Side-chain changes in an antibody Fv designed against a Capnocytophaga antitoxin

Target sequence: MLLEEEFEKALSLKEEPKSSLLMIDLVLLARSENISDKEIKATLRHLFVKYYEEGNNNNGESRDKADKIADLLDAIEYDRV

Starting Fv sequence: VH: QVQLVQSGAEVKKPGASVKVSCKASGYTFTSYGMSWVRQAPGQGLEWMGVIYTGGSTKYAQKLQGRVTMTTDTSTSTAYMELRSLRSDDTAVYYCARQYSGILDVWGQGTTVTVSS VL: DIQMTQSPSSLSASVGDRVTITCRASEDIDDYLSWYQQKPGKAPKLLIYAAGKLQTGVPSRFSGSGSGTDFTLTISSLQPEDFATYYCQQDDDEITFGQGTKLEIK

Predicted complex (target, then binder):
Amino acid sequence: MLLEEEFEKALSLKEEPKSSLLMIDLVLLARSENISDKEIKATLRHLFVKYYEEGNNNNGESRDKADKIADLLDAIEYDRV
Amino acid sequence: QVQLVQSGAEVKKPGASVKVSCKASGYTFTSYGMSWVRQAPGQGLEWMGVIYTGGSTKYAQKLQGRVTMTTDTSTSTAYMELRSLRSDDTAVYYCARQYSGILDVWGQGTTVTVSS
Amino acid sequence: DIQMTQSPSSLSASVGDRVTITCRASEDIDDYLSWYQQKPGKAPKLLIYAAGKLQTGVPSRFSGSGSGTDFTLTISSLQPEDFATYYCQQDDDEITFGQGTKLEIK
């Protein structure tokens, strides 16, 4: 619950690389609080599906958010974070 | 718009290798993964693996050791190479853009025939 | 590997019929499920993602439901262009597809 809200706040930041770095910091923080990578990925996937659907309805900002989440999911999956 | 165009049909002998290309256009190539899926005649779909443009790959356990996936970001092209071909590798090979596990855009398919 | 079992393997139906195809996963995959349509000689086309979300450009007569292990694809009023083979796909782990359901004209 709280983790999803923090990811939403980070995604609402318009300034790069600040938004993307905060997303990474939230993953690291969640791990330090013993939240599993499975749970972190599930939270991110829930947000991905939301913004993927919104992006398909001609929302370019939502498309950009979906792209950031997808890249972070990849980073977690392939140990780049 | 978003389009994946694959290389042409191939005929190979058992023991050979095949390398299929998939040229992407209409989107930021480096932001998405590329999955490869094959379909033997009259059969269902079989996932082969995925590559991301940073070079990270995940291969189906069944094909581990026989498949290599690569990309060339300068040409927005993904490649799949399958080695030590057998007759049961005869199939149509598809590339598909992978977006968080969703295969939302597919290439037209490349027929590979392995004849003894 | 998570195995996906579709039912039925083939189905004959008439234009206007309501059609239901099921997909069962060998373990809980939450809603990590997509549905694809494939016509002969063509690549698959994404219909449904996240178990029930309709892909852009897909007619509203298509719907998906389910979570966990049991999923359905429903076509509310079958059209001539819907005769095809349908595949479910999970992405909770290594991607796997169901064996397919061939929908034929009666």

The target is a ribbon-helix-helix domain protein, the antitoxin component of a Capnocytophaga toxin-antitoxin system, and the sequence may cover only one domain. The site is mostly helical. Phe48, Val49, Tyr52, Ala70, Leu73 and Tyr78 offer surface for packing, among basic Arg45 and Arg63 and acidic Glu53, Asp67, Asp71, Asp74 and Glu77. Antibody residues are marked heavy or light, and all others belong to the target. Numbering is sequential along each chain and follows no antibody scheme.

At the start, heavy Tyr99 in CDR-H3 lies against Phe48, Tyr52 and Ala70 and hydrogen bonds to Asp67, while CDR-H2 covers Tyr78. The light chain meets Arg45, Val49, Tyr52 and Glu53. All structures and binding changes here are computed by a model, and none is measured. Each trial modifies the best design so far, initially the starting Fv, and is compared with it.

The first trial makes heavy T57N, which should come out about level with the starting design. Threonine and asparagine at this CDR-H2 position both only graze Tyr78, so exchanging one small polar side chain for another seems to matter little. The change is not kept.

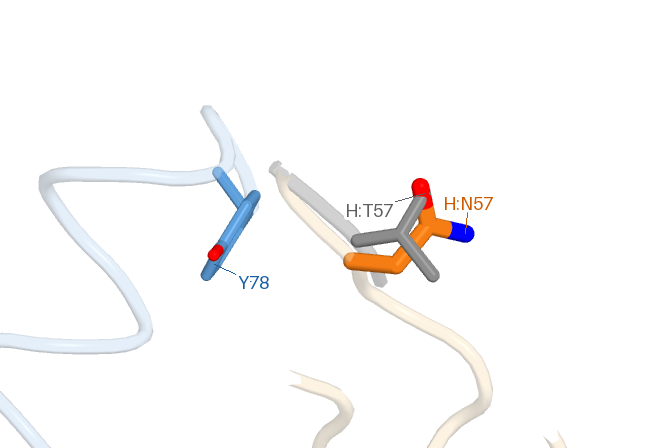
Heavy T57N near Tyr78, with the old side chain gray, the new one orange and target residues blue. These views use one predicted model apiece and draw its polar contacts as dashes; only those that persist from model to model count as bonds in the text.

Carrying light Y32F, the binder forms a predicted interaction that roughly matches that of the best design so far. Without its hydroxyl, this CDR-L1 ring still rests on Arg45 and also reaches Ala42. Light Asp31 loses its salt bridge and backbone hydrogen bond to Arg45, while light Asp92 pairs with Lys38, perhaps in compensation. Light Tyr32 stays.

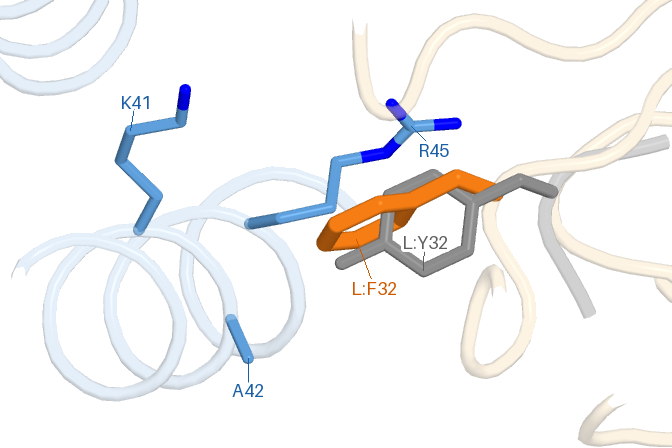
Light Y32F with Lys41, Ala42 and Arg45.

The heavy Q98R variant is predicted to bind more strongly. Glutamine at this CDR-H3 position has no consistent contact, whereas the longer, positively charged arginine forms a salt bridge with Asp74. Heavy Ser100 gains packing on Ala70, and heavy Tyr52 gives up its hydrogen bond to Asp74. A cation plausibly suits this acidic stretch of helix. The variant becomes the best design so far.

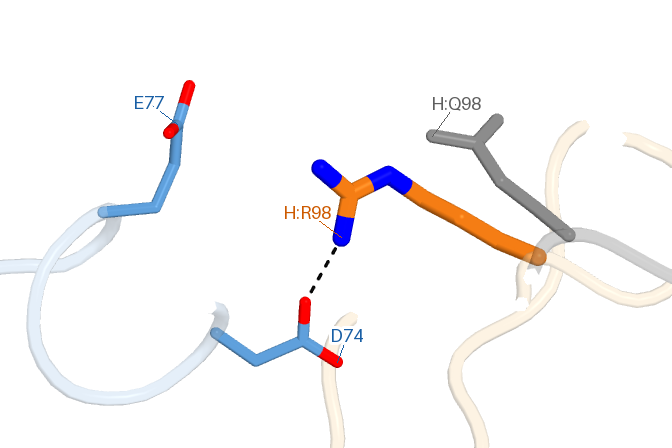
Heavy Q98R with Asp74 and Glu77.

In comparison to that design, the binder carrying heavy Y32W, Y99Q and S100N shows a predicted gain in affinity. Heavy Gln99 keeps the tyrosine's packing on Phe48 and Ala70 and hydrogen bonds to both Arg63 and Asp67, as suits an amide that can accept and donate. Heavy Asn100 stays against Phe48 and adds a hydrogen bond to Arg45. In CDR-H1, heavy Trp32 makes only glancing contact where tyrosine bonded to Asp67. Heavy Ile102 gains packing on Tyr52, and the heavy Arg98 salt bridge lapses. The credit cannot be divided here, and all three changes are carried forward.

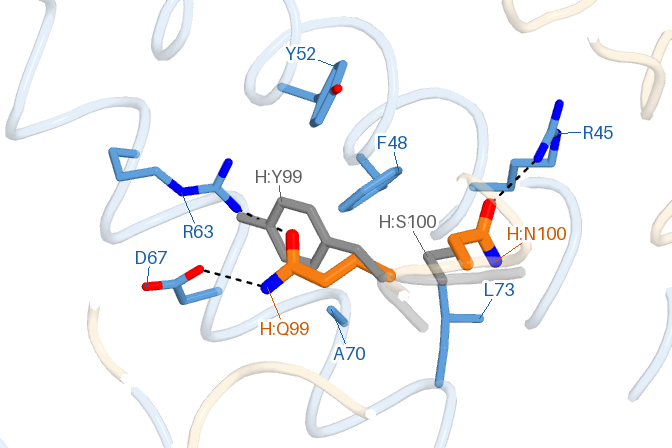
Heavy Y99Q and S100N with Arg45, Phe48, Arg63, Asp67 and Ala70.

If light K53N, T56S and D91W are tested together, they should come out about level with the best design so far. Light Asn53 gives up the lysine's packing on Val49 and salt bridge with Glu53, and light Ser56 is as peripheral as threonine was. Light Trp91 reaches Val49, where aspartate only brushed Arg45. Light Asp31 lets go of Arg45, while heavy Thr53 bonds to Asp71. Gains and losses may cancel, and none of the changes is kept.

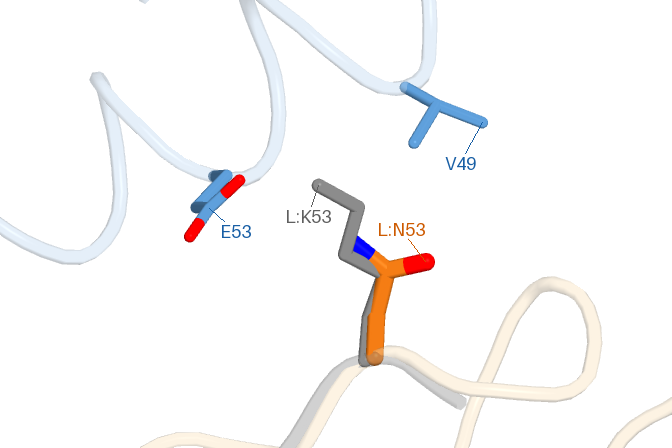
Light K53N with Val49 and Glu53.

Carrying heavy Q99R, the binder is expected to form a much weaker interaction. Arginine retains the packing on Phe48 and Ala70 and forms salt bridges with Asp67 and Asp71, but the hydrogen bond to Arg63 disappears, as does the packing of heavy Ile102 on Tyr52. Arginine cannot accept a hydrogen bond from Arg63 and brings like charge toward it, which may outweigh the new ion pairs. Heavy Gln99 stays.

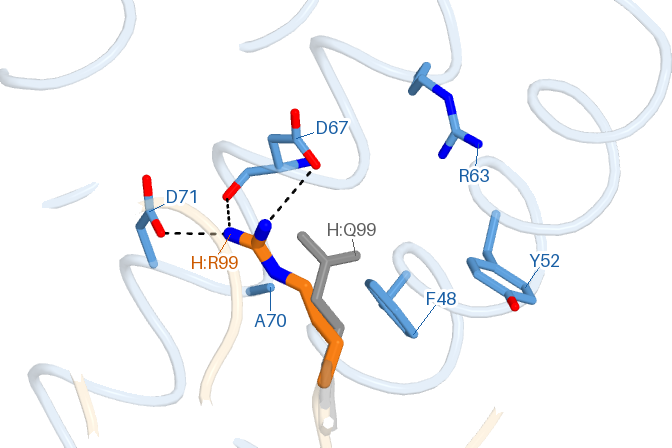
Heavy Q99R with Phe48, Arg63, Asp67, Ala70 and Asp71.

The variant combining heavy Q99Y with light Y49L and D91E is predicted to bind far less strongly. The restored heavy Tyr99 lies against Phe48 and Tyr52 and bonds to Asp67, but not to Arg63. Light Leu49, in the framework, still meets Tyr52, and light Glu91 gains a salt bridge with Arg45. Heavy Asp104 loses its hydrogen bond to Tyr52. The lost hydrogen bonds are plausible causes, though no single change can be blamed, and the set is dropped.

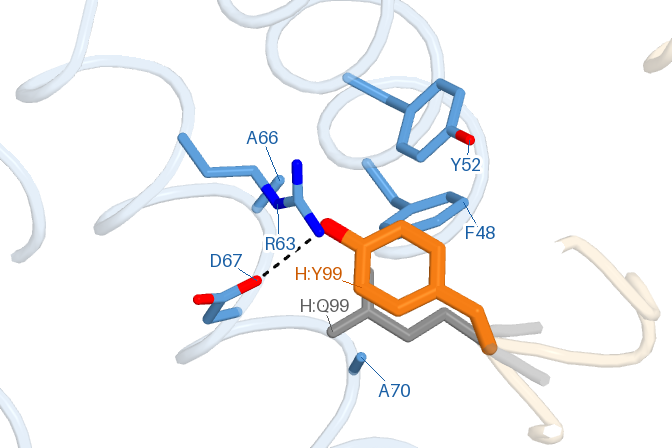
Heavy Q99Y with Phe48, Tyr52, Arg63 and Asp67.

Relative to the best design so far, the binder carrying heavy Q99F shows a large predicted loss of affinity. Phenylalanine covers Phe48, Ala70 and Leu73 but cannot hydrogen bond to Arg63 or Asp67. Heavy Trp32 picks up a bond to Asp67, while heavy Asn100 and heavy Ile102 lose packing. Extra hydrophobic contact apparently cannot replace the amide, and the change is rejected.

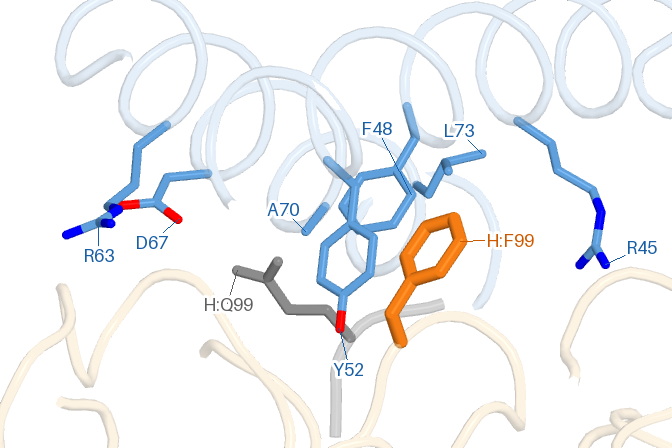
Heavy Q99F with Phe48, Arg63, Asp67, Ala70 and Leu73.

If heavy D104Y is tested, it should fall far behind the best design so far. The aspartate, at the base of CDR-H3, lies against Tyr52 and hydrogen bonds to it, whereas the bulky replacement hardly reaches that residue. Heavy Gln99 also loses contact with Ala70. A short acceptor seems to be what fits beside the target's phenolic hydroxyl, so heavy Asp104 stays.

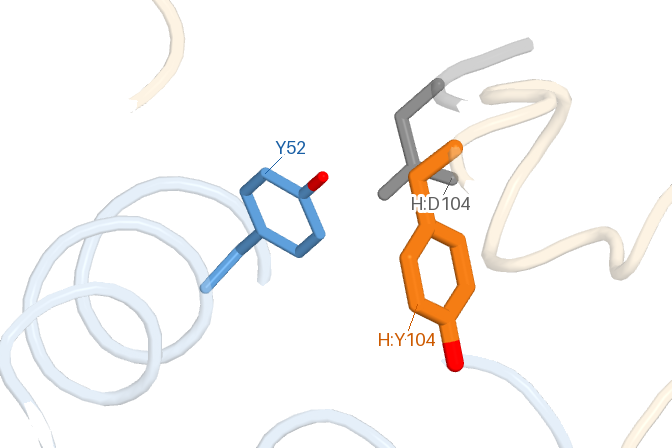
Heavy D104Y with Tyr52.

Carrying light Y32E, the binder forms a modelled interaction about as strong as that of the best design so far. Glutamate keeps the packing on Arg45 and adds a salt bridge, but light Asp31 loses its backbone hydrogen bond there and heavy Ile102 leaves Tyr52. With light Asp31 already pairing with Arg45, another acid may add little. The change is not adopted.

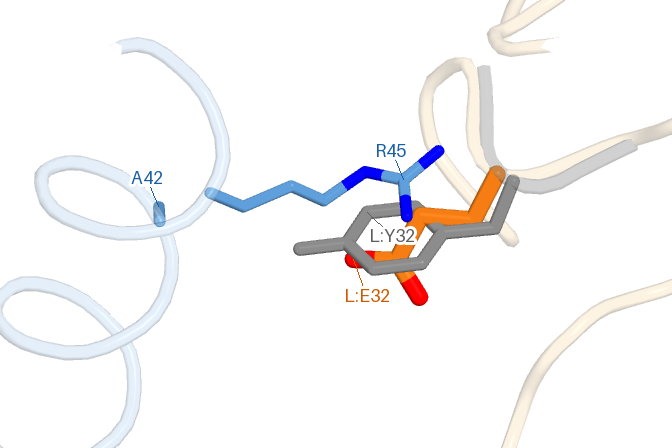
Light Y32E with Ala42 and Arg45.

The light Y49W variant is expected to bind less strongly. Tyrosine here packs against Tyr52, and tryptophan spreads onto Val49 and Glu53 as well. However, light Ala50 and light Lys53 both lose Val49, and light Gln55 loses its hydrogen bond to Tyr52. The larger ring appears to displace its CDR-L2 neighbors, and light Tyr49 stays.

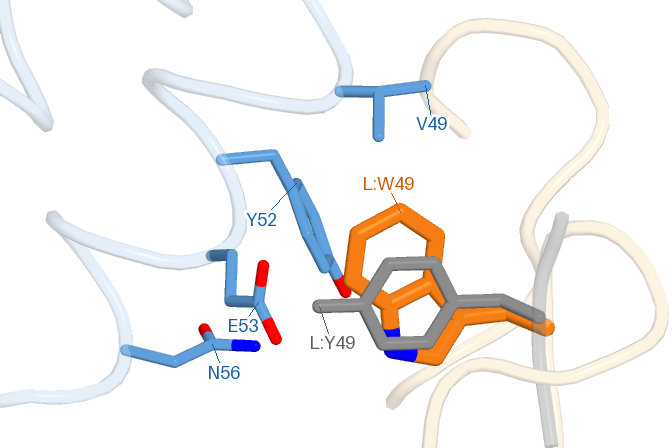
Light Y49W with Val49, Tyr52, Glu53 and Asn56.

In comparison to the best design so far, the binder carrying heavy V50A, S56Y and D104N shows a predicted loss of affinity. In CDR-H2, heavy Ala50 loses the valine's faint contact with Tyr78, and heavy Tyr56 rests on Arg80, where serine bonded to Arg80 and packed on Tyr78. Heavy Asn104 preserves the hydrogen bond to Tyr52 but not the packing. Heavy Gln99 also loses Arg63 and Ala70, which may contribute. The effects cannot be separated, and the set is dropped.

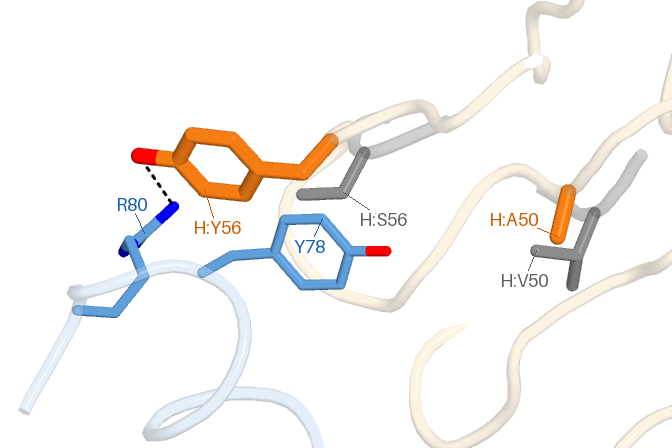
Heavy S56Y and V50A with Tyr78 and Arg80.

If heavy Q99H and I102H are tested with light E94G, the result should be far behind the best design so far. Heavy His99 bonds to Asp67 and packs on Phe48 and Tyr52, but leaves Arg63 and Ala70. Heavy His102 adds Phe48 to the isoleucine's contact with Tyr52, and light position 94 has no consistent contact either way. The loss resembles those of the earlier replacements of heavy Gln99, although that change is not isolated here. None is kept.

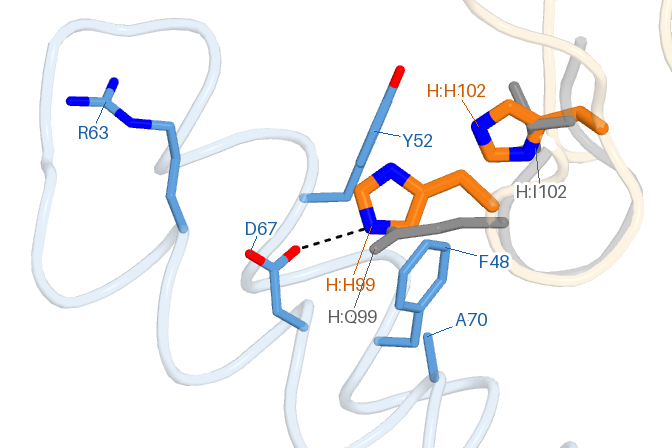
Heavy Q99H and I102H with Phe48, Tyr52, Arg63, Asp67 and Ala70.

Carrying heavy Q99V, the binder forms a much weaker predicted interaction. Valine retains only the contact with Phe48, losing Ala70 and the hydrogen bonds to Arg63 and Asp67. Since a small nonpolar residue also fares badly, bulk alone is unlikely to explain the losses at this position, and the missing link to Arg63 is common to them all. Heavy Gln99 stays.

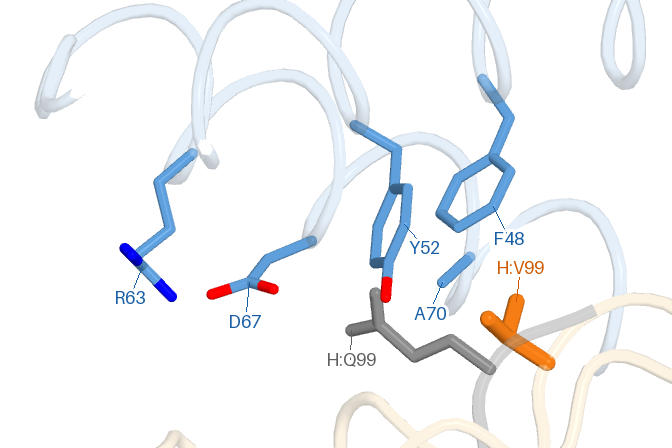
Heavy Q99V with Phe48, Arg63, Asp67 and Ala70.

The light K53M variant is predicted to bind about as strongly as the best design so far. Methionine lies against Glu53, replacing the lysine's salt bridge with that residue and its packing on Val49. The ion pair therefore seems dispensable, as the earlier variant containing light Asn53 also suggests. The change is not kept.

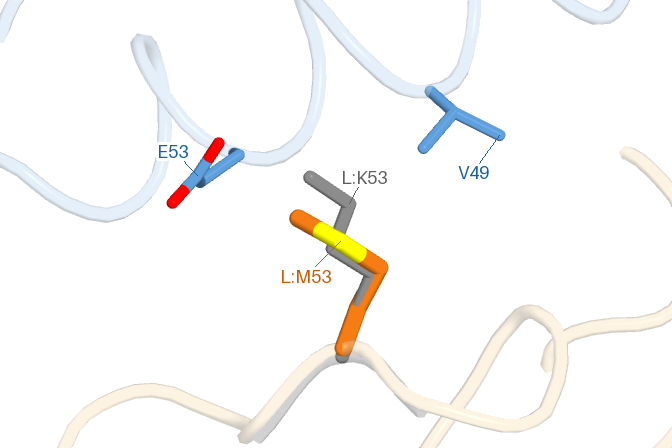
Light K53M with Val49 and Glu53.

Relative to the best design so far, the binder carrying light E94P shows a predicted gain in affinity. Neither residue at this CDR-L3 position makes lasting contact with the target. Elsewhere, heavy Thr53 bonds to Asp71, heavy Arg98 regains Asp74 and heavy Ile102 leaves Tyr52, but each shift also occurs in variants that do not improve, so the contacts do not explain the result. Proline may stiffen the loop, or removing a negative charge may help against an acidic target. The change is carried forward.

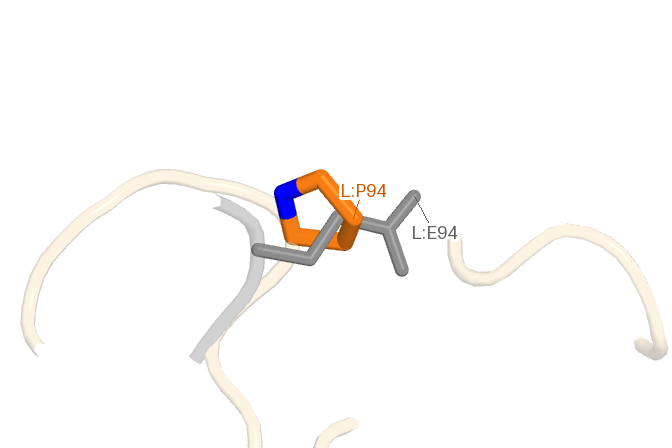
Light E94P, with no target residue close enough to be drawn.

If heavy N100M is tested with light Y32V and Y49W, the variant should come out behind the best design so far. Heavy Met100 packs on Phe48 and Leu73, as asparagine does in that design, and light Val32 keeps contact with Arg45. Light Trp49 again spreads over Val49, Tyr52 and Glu53 while light Ala50 loses Val49. Light Asp31 also loses its backbone bond to Arg45. The tryptophan is a likely contributor, given its predicted cost alone, and the set is dropped.

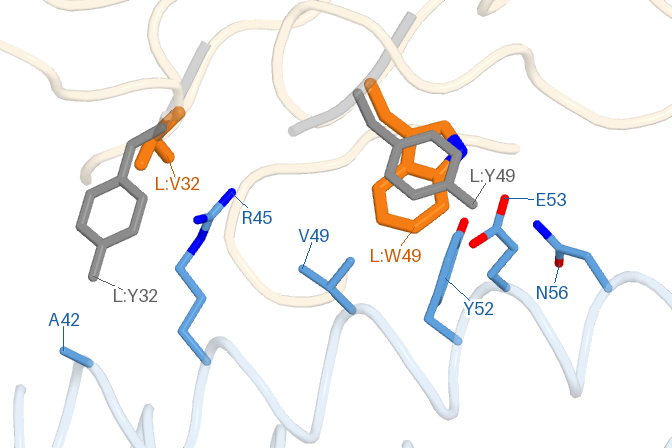
Light Y49W and Y32V with Arg45, Val49, Tyr52 and Glu53.

The best design overall carries heavy Y32W, Q98R, Y99Q and S100N with light E94P. It is predicted to bind far more strongly than the starting Fv, and its interface is modelled with confidence.

Final Fv sequence: VH: QVQLVQSGAEVKKPGASVKVSCKASGYTFTSWGMSWVRQAPGQGLEWMGVIYTGGSTKYAQKLQGRVTMTTDTSTSTAYMELRSLRSDDTAVYYCARRQNGILDVWGQGTTVTVSS VL: DIQMTQSPSSLSASVGDRVTITCRASEDIDDYLSWYQQKPGKAPKLLIYAAGKLQTGVPSRFSGSGSGTDFTLTISSLQPEDFATYYCQQDDDPITFGQGTKLEIK

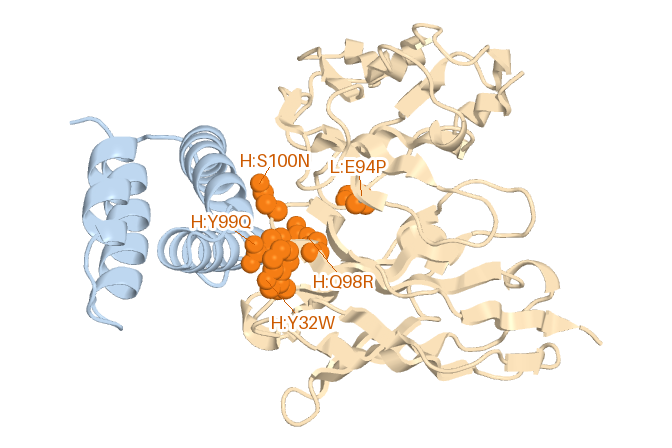
The final complex, with the target pale blue, the binder pale orange and side chains that differ from the start as orange spheres.

The predictions favor an interface centered on CDR-H3. Heavy position 99 is best served by glutamine, which packs on Phe48 and Ala70 while linking Arg63 and Asp67. Aromatic, basic and small nonpolar replacements all appear in much poorer designs. Heavy position 104 favors a short hydrogen-bond acceptor for Tyr52, with aspartate the best seen, and heavy position 98 favors arginine toward Asp74. Heavy Trp32 against Arg63 and heavy Asn100 against Phe48 and Leu73 accompany these, though their separate contributions are unknown.

In the light chain, the predictions favor tyrosine at position 49, packing on Tyr52 while leaving its neighbors room, and proline at position 94, away from the target. Light positions 32 and 53 tolerate varied chemistry, as far as can be judged from the few replacements tried. The predictions argue against larger rings at heavy position 104 or light position 49, and against giving up the hydrogen bonds of heavy Gln99 for extra salt bridges or hydrophobic surface.